Q: The target is a DUF2267 domain-containing protein from Ktedonobacterales: MKTAELVKEVMHRAGLNSRIQAENAIRATLETISEHLTPEEAENFSAQLPPELASYMQQPFSGVAERFALAEFFERVSQREGIGLQAATFHARAVAAVVAEAITVGQVEHLRAQLPRDIAQLFNVQNAGEIPELKQ

The starting design is a 79-residue minibinder: MDERFEKFIEELEEEADEAEDVKDLFAEGLLWLYEFVPDEEGKFSQEDFEEMYKENSAESVKELAEAMKEAYEEYEEEQ

Computed backbone of the complex, before any changes:
Amino acid sequence: MKTAELVKEVMHRAGLNSRIQAENAIRATLETISEHLTPEEAENFSAQLPPELASYMQQPFSGVAERFALAEFFERVSQREGIGLQAATFHARAVAAVVAEAITVGQVEHLRAQLPRDIAQLFNVQNAGEIPELKQ
Amino acid sequence: MDERFEKFIEELEEEADEAEDVKDLFAEGLLWLYEFVPDEEGKFSQEDFEEMYKENSAESVKELAEAMKEAYEEYEEEQ
Repeated sequence: MKTAELVKEVMHRAGLNSRIQAENAIRATLETISEHLTPEEAENFSAQLPPELASYMQQPFSGVAERFALAEFFERVSQREGIGLQAATFHARAVAAVVAEAITVGQVEHLRAQLPRDIAQLFNVQNAGEIPELKQ
Repeated sequence: MDERFEKFIEELEEEADEAEDVKDLFAEGLLWLYEFVPDEEGKFSQEDFEEMYKENSAESVKELAEAMKEAYEEYEEEQ
């Protein structure tokens, strides 16, 4: 899937009227994901994306393998986009869904295995109706 | 109400009583809300959510759970 097709699909899923808004949502989400990953993991995942989007995972902070949970993830997306936390959550979910559909099932499985379980939920559209496994 | 959503709400409230910090429970609640109430505008207030999130307590998670049930029921009636 090419950059323009991904951006258009994010516009549709997130209800955005502007390519700039959709590109900003994609940037915020991918940059935040890349902070969770090692350098090798970020490089491998970004290689599956169009070059313009891959660059969001090739930043100085990408691949630092920082540990943070779901609330901090959405806070970082919110800050990067400059929008409220609720809207940032919706945008991040929409971006993750579009990305998951654009890459192979095996690549989605690799990404989910490298992320904390709660954050990996962003990439699992088939689990929309399943009960999340909250901590015991 | 969908059994999966109902069970999630029950588990959310149970986890809140045992947690020292509930911010991640709020984040999971939002994720589930959007999965079951995709057209949530007007049914779930961002300002109310942010107030509950800042309070960061078991009681505010229970307020979230009630707000989520109300949003779900309203959405379901519109189907």

How does it sit?

A: Every structure and outcome here is computed, without experimental confirmation. The binder's second helix lays Ala27 against target Leu70, Ala71 and Phe74, and Leu31 against target Arg93, which forms a salt bridge with binder Glu35. The first helix meets the target's tail, and the third reaches target Leu85 and Gln86.

Q: Does mutating binder Glu11 to Gly and Leu31 to Val improve binding, or is it a liability?

A: It's a predicted liability. Glu11 hardly touches the target, while the shorter Val31 trades target Gln121 for Phe74 and Leu122. Both replacements favor helices less, which may contribute.

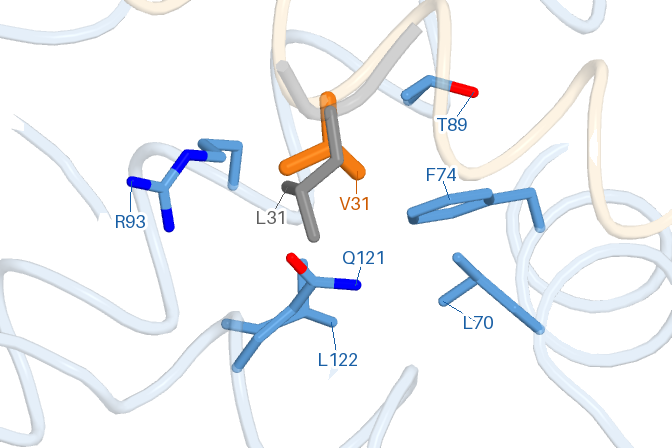
Leu31 (gray) to Val (orange), with target Phe74, Arg93 and Gln121 (blue). Throughout, dashed lines are the polar contacts of just the one model drawn; the discussion ignores those that don't recur across predictions.

Q: Is the Arg4 to Met, Glu15 to Ile, Gln46 to Leu mutant a stronger binder?

A: No, it's predicted to be far weaker, with no reliable placement. The original residues touch the target's tail and Gln86, but no single cause emerges.

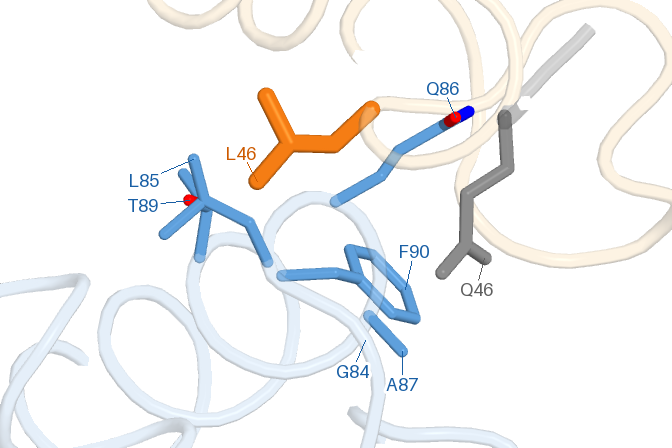
Gln46 to Leu, overlaid on the earlier pose near target Gln86.

Q: Is binding diminished with Glu28 to Leu, Lys43 to Ala, Gln46 to Glu and Phe49 to Tyr?

A: No; predicted binding is enhanced, making this the running best. Leu28 keeps touching target Leu70 and Leu134 while removing a negative charge near target Asp118. Glu46 hydrogen-bonds to the target backbone from Leu85 to Ala87, and Ala43 and Tyr49 reach target Gln86. Any of these could help.

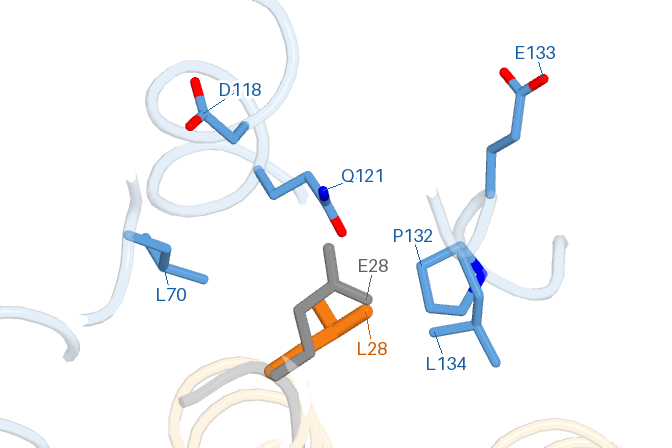
Glu28 to Leu, with target Leu70, Asp118 and Leu134.

Q: On that background, do Ala27 to Ile, Leu30 to Ile and Glu40 to Ala help or hurt?

A: Neither; they're about neutral in the prediction and aren't kept. Ile27 retains alanine's partners, while Ile30 loosens its contact with target Gln86 and Thr89. Glu40 has little contact to lose.

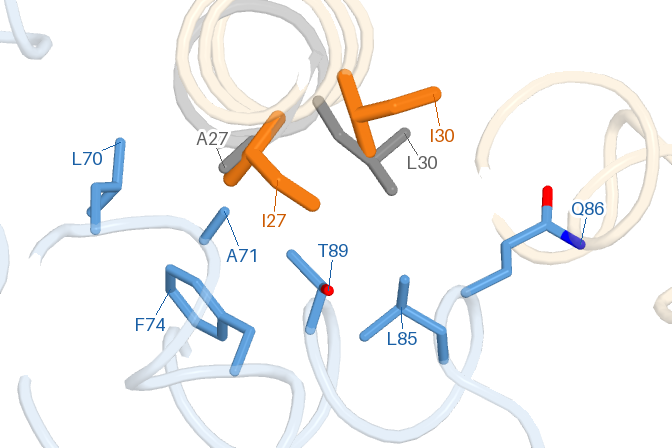
Ala27 to Ile and Leu30 to Ile, with target Phe74 and Thr89.

Q: Is the Arg4 to Glu, Tyr34 to Phe mutant a stronger binder?

A: Yes, it's predicted to be stronger, and both mutations carry forward. Phe34 rests on target Thr89 and Phe90 as tyrosine does, suggesting the hydroxyl is dispensable. Glu4 loses a hydrogen bond to target Ala128's backbone. These contacts don't clearly explain the gain.

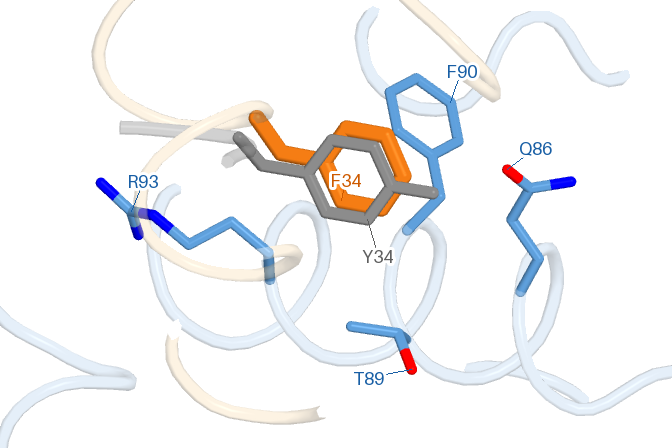
Tyr34 to Phe, with target Thr89 and Phe90.

Q: Is binding diminished with Glu11 to Ile and Ala43 to Glu?

A: Yes, predicted binding falls sharply. Position 11 shifts from target Ile131 to Leu134, and position 43 loses its backbone hydrogen bond to target Gln86, possibly loosening the binder's loop.

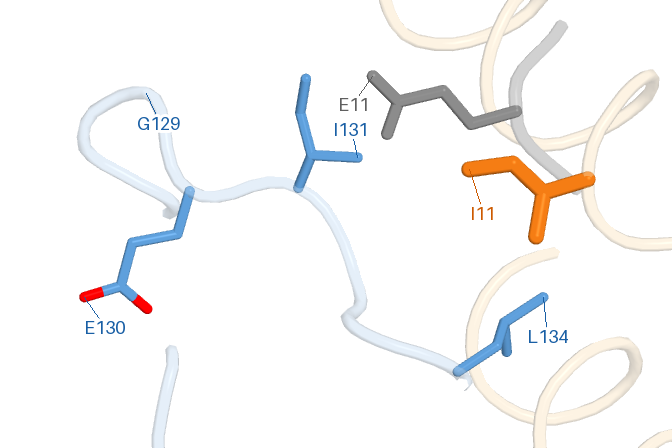
Glu11 to Ile, with target Ile131 and Leu134.

Q: Do Leu25 to Ile, Leu28 to Phe and Glu41 to Met improve binding, or are they a liability?

A: They're a predicted liability. Phe28 and Met41 reach more of the target, but Ile25 leaves target Leu134, and binder Leu31 and Trp32 lose target Gln121. The bulky ring may displace its neighbors.

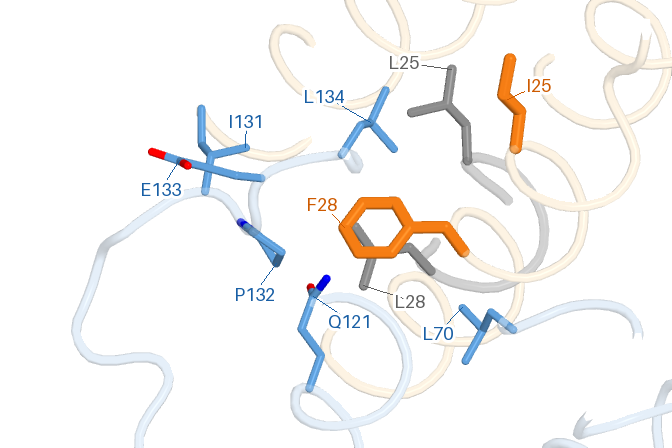
Leu28 to Phe and Leu25 to Ile, with target Gln121 and Leu134.

Q: Is the Ala27 to Arg, Phe34 to Leu, Glu41 to Gln mutant stronger?

A: No, it's modelled as far weaker and cannot be placed confidently. Arginine may suit the nonpolar patch at target Leu70 and Phe74 poorly, though its effect isn't isolated.

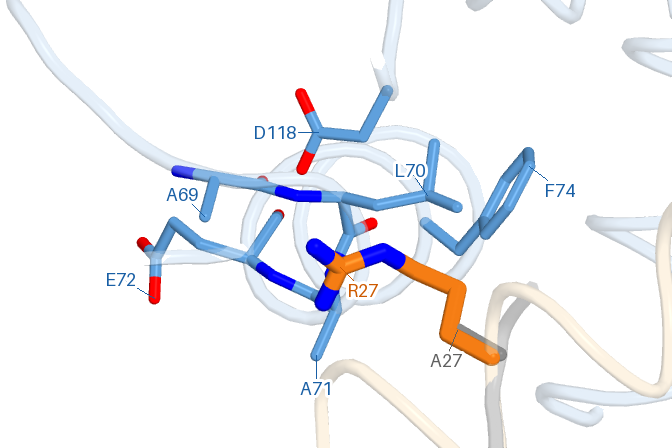
Ala27 to Arg, overlaid on the earlier pose near target Leu70 and Phe74.

Q: Is binding diminished with Asp24 to Gln, Trp32 to Gln, Glu35 to Asn and Phe36 to Met?

A: Yes, greatly, in a prediction that leaves the pose uncertain. Removing two aromatic rings and the charge that pairs with target Arg93 is a plausible cause.

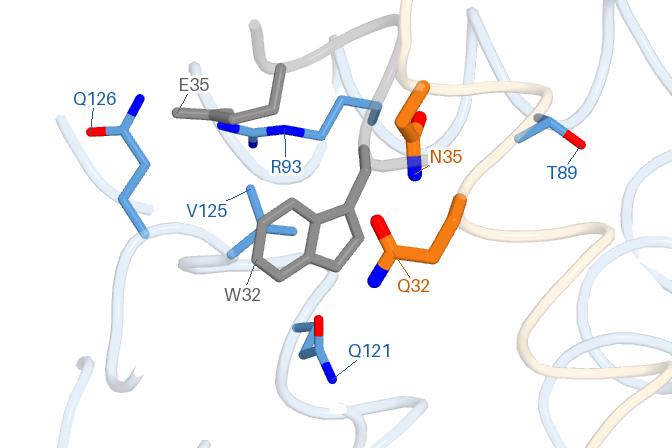
Glu35 to Asn and Trp32 to Gln, overlaid on the earlier pose near target Arg93 and Gln121.

Q: Do Asp21 to Lys, Glu35 to Met, Glu41 to Lys and Glu46 to Met help or hurt?

A: They hurt predicted binding badly, leaving no dependable pose. Methionine can reproduce neither Glu35's salt bridge nor Glu46's hydrogen bonds, which probably matters.

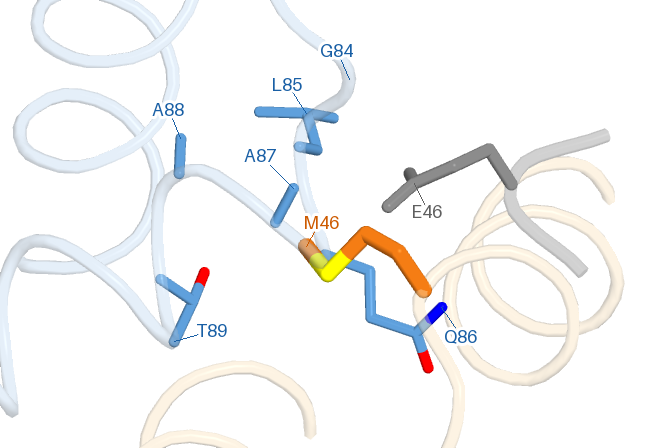
Glu46 to Met, overlaid on the earlier pose near target Gln86 and Ala87.

Q: Is the Leu25 to Ile, Leu31 to Met mutant a stronger binder?

A: No, it's expected to be far weaker. Ile25 again loses target Leu134, while Met31 trades target Gln121 and Val125 for Leu70 and Phe74. Both remain hydrophobic, so shape seems important.

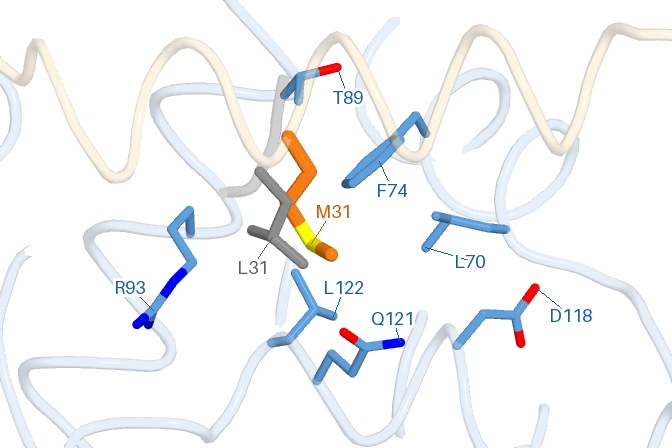
Leu31 to Met, with target Leu70, Phe74 and Gln121.

Q: Is binding diminished with Phe34 to Tyr and Glu46 to Lys?

A: Yes, computed binding drops steeply. Tyr34 gains a hydrogen bond to target Gln86, but Lys46 loses those to the target backbone. Earlier running bests tolerate Tyr34, so the charge reversal is the likelier cause.

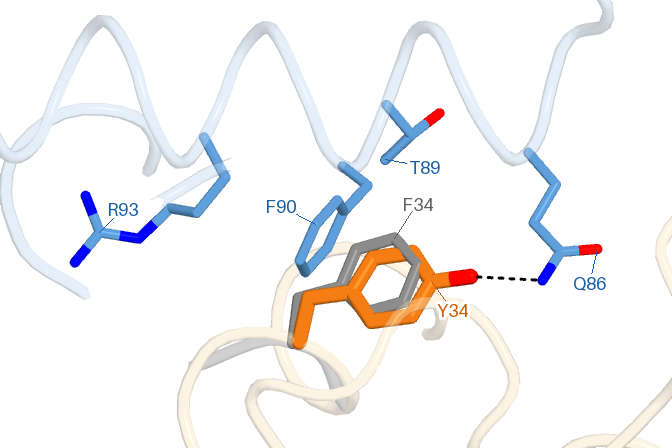
Phe34 to Tyr, with target Gln86 and Phe90.

Q: Do Asp24 to Gln, Leu33 to Phe and Phe44 to Ile improve binding, or are they a liability?

A: They improve predicted binding and join the running best. Gln24 keeps the hydrogen bond to target Ala71's backbone and adds others to target Leu70's backbone and Asp118, which a neutral amide should suit better than an acid. Phe33 makes no lasting contact and Ile44 keeps its backbone bond, so Gln24 is the likeliest contributor, though unproven.

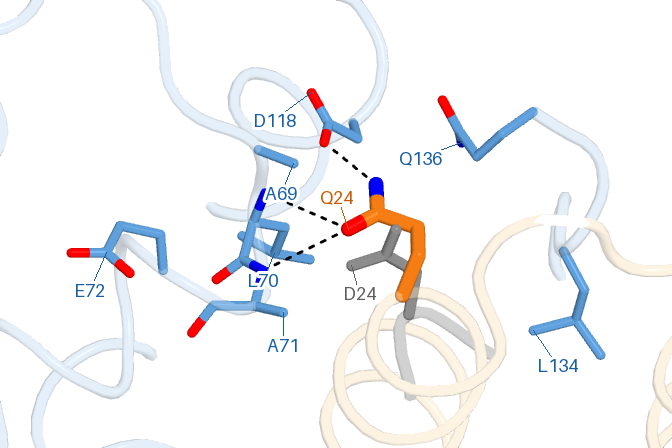
Asp24 to Gln, with target Leu70, Ala71 and Asp118.

Q: Is the Glu4 to Met, Lys23 to Tyr, Glu46 to Ala mutant stronger?

A: No, it's predicted to be far weaker, with its position unresolved. Glu4 and Lys23 make light contact, so suspicion falls on losing Glu46's hydrogen bonds.

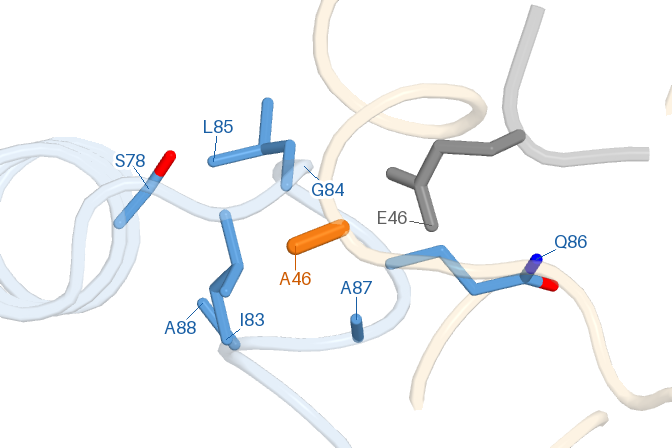
Glu46 to Ala, overlaid on the earlier pose near target Leu85, Gln86 and Ala87.

Q: Is binding diminished with Lys7 to Asp, Glu15 to Trp, Glu35 to Arg and Tyr49 to Asn?

A: Yes, modelled binding is greatly diminished, and no trustworthy complex emerges. Arg35 could repel target Arg93, but all four mutations replace contacting residues.

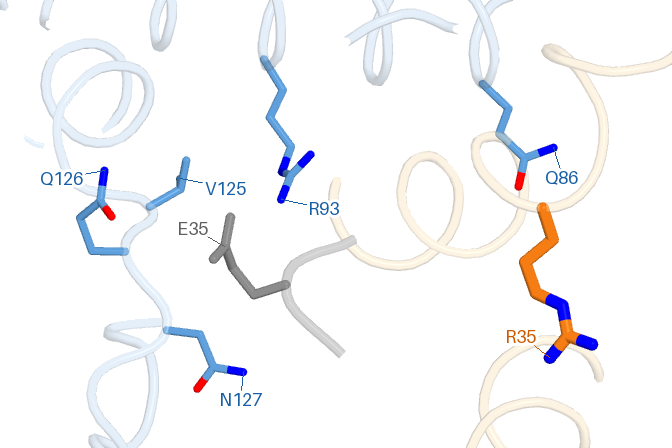
Glu35 to Arg, overlaid on the earlier pose near target Arg93.

Q: Do Glu4 to Leu, Glu15 to Asp and Gln24 to Val help or hurt?

A: They're a large predicted liability, without a settled pose. Valine cannot form Gln24's side-chain hydrogen bonds, and the shorter Asp15 might miss target Lys135.

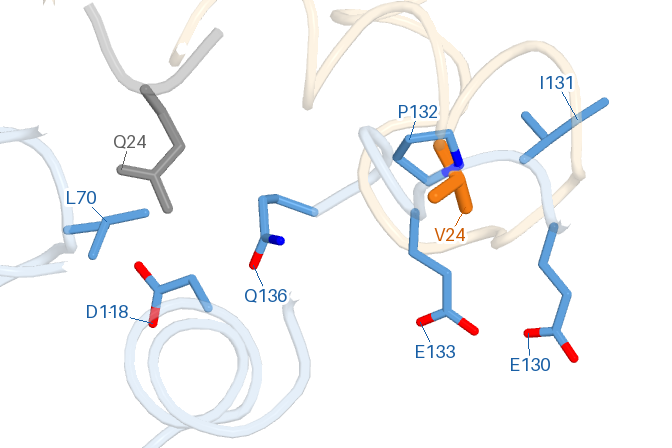
Gln24 to Val, overlaid on the earlier pose near target Leu70 and Asp118.

Q: Is the Leu12 to Glu, Glu50 to Asp mutant a stronger binder?

A: No, it's computed to be far weaker, and its placement is doubtful. Glu12 would put charge against target Leu134, while Asp50 may fall short of target Leu85's backbone.

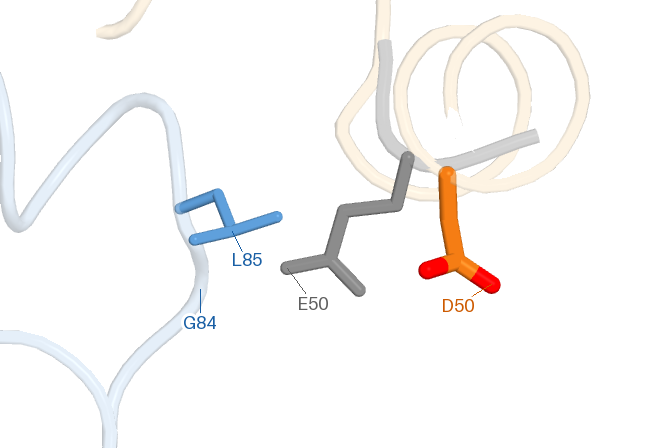
Glu50 to Asp, with target Gly84 and Leu85.

Q: Is binding diminished with Leu28 to Asn, Leu30 to Ile and Leu31 to Tyr?

A: Yes, predicted binding is diminished. Ile30 keeps its partners, and Asn28 and Tyr31 hydrogen-bond to target Gln121. That apparently fails to offset position 28 leaving target Leu70 and Leu134, and binder Gln24 losing its bond to target Asp118.

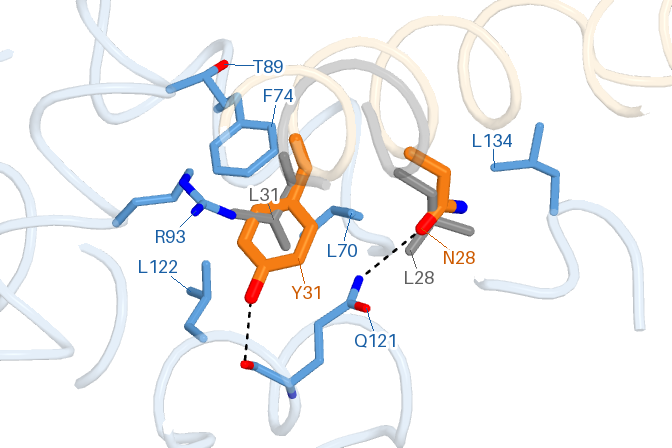
Leu31 to Tyr and Leu28 to Asn, with target Leu70, Gln121 and Leu134.

Q: Which design is best overall?

A: The one carrying Glu4, Gln24, Leu28, Phe33, Phe34, Ala43, Ile44, Glu46 and Tyr49. It has a confidently modelled interface and is predicted to bind far better than the start: MDEEFEKFIEELEEEADEAEDVKQLFALGLLWFFEFVPDEEGAISEEDYEEMYKENSAESVKELAEAMKEAYEEYEEEQ

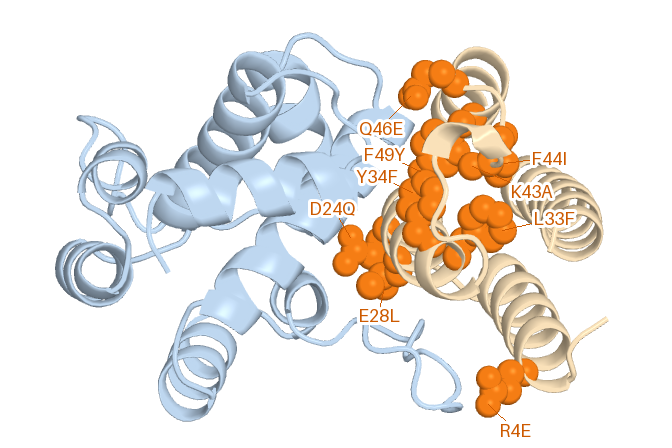
The final complex, with the target pale blue, the binder pale orange and mutated side chains as orange spheres.

Q: What does this target want from a binder?

A: The predictions favor a hydrophobic face on the second helix: Leu25 and Leu28 against target Leu134, a nonpolar residue at 27, Leu31 near target Gln121, and Phe34 on target Phe90. Around it they favor polar anchors: Gln24 beside target Asp118, Glu35 paired with target Arg93, and Glu46 and Glu50 on the backbone around target Leu85.

They disfavor charge on the hydrophobic face, acids near target Asp118, reshaping those leucines, and removing the anchors. Because mutations always come in groups here, each single-position preference remains an inference.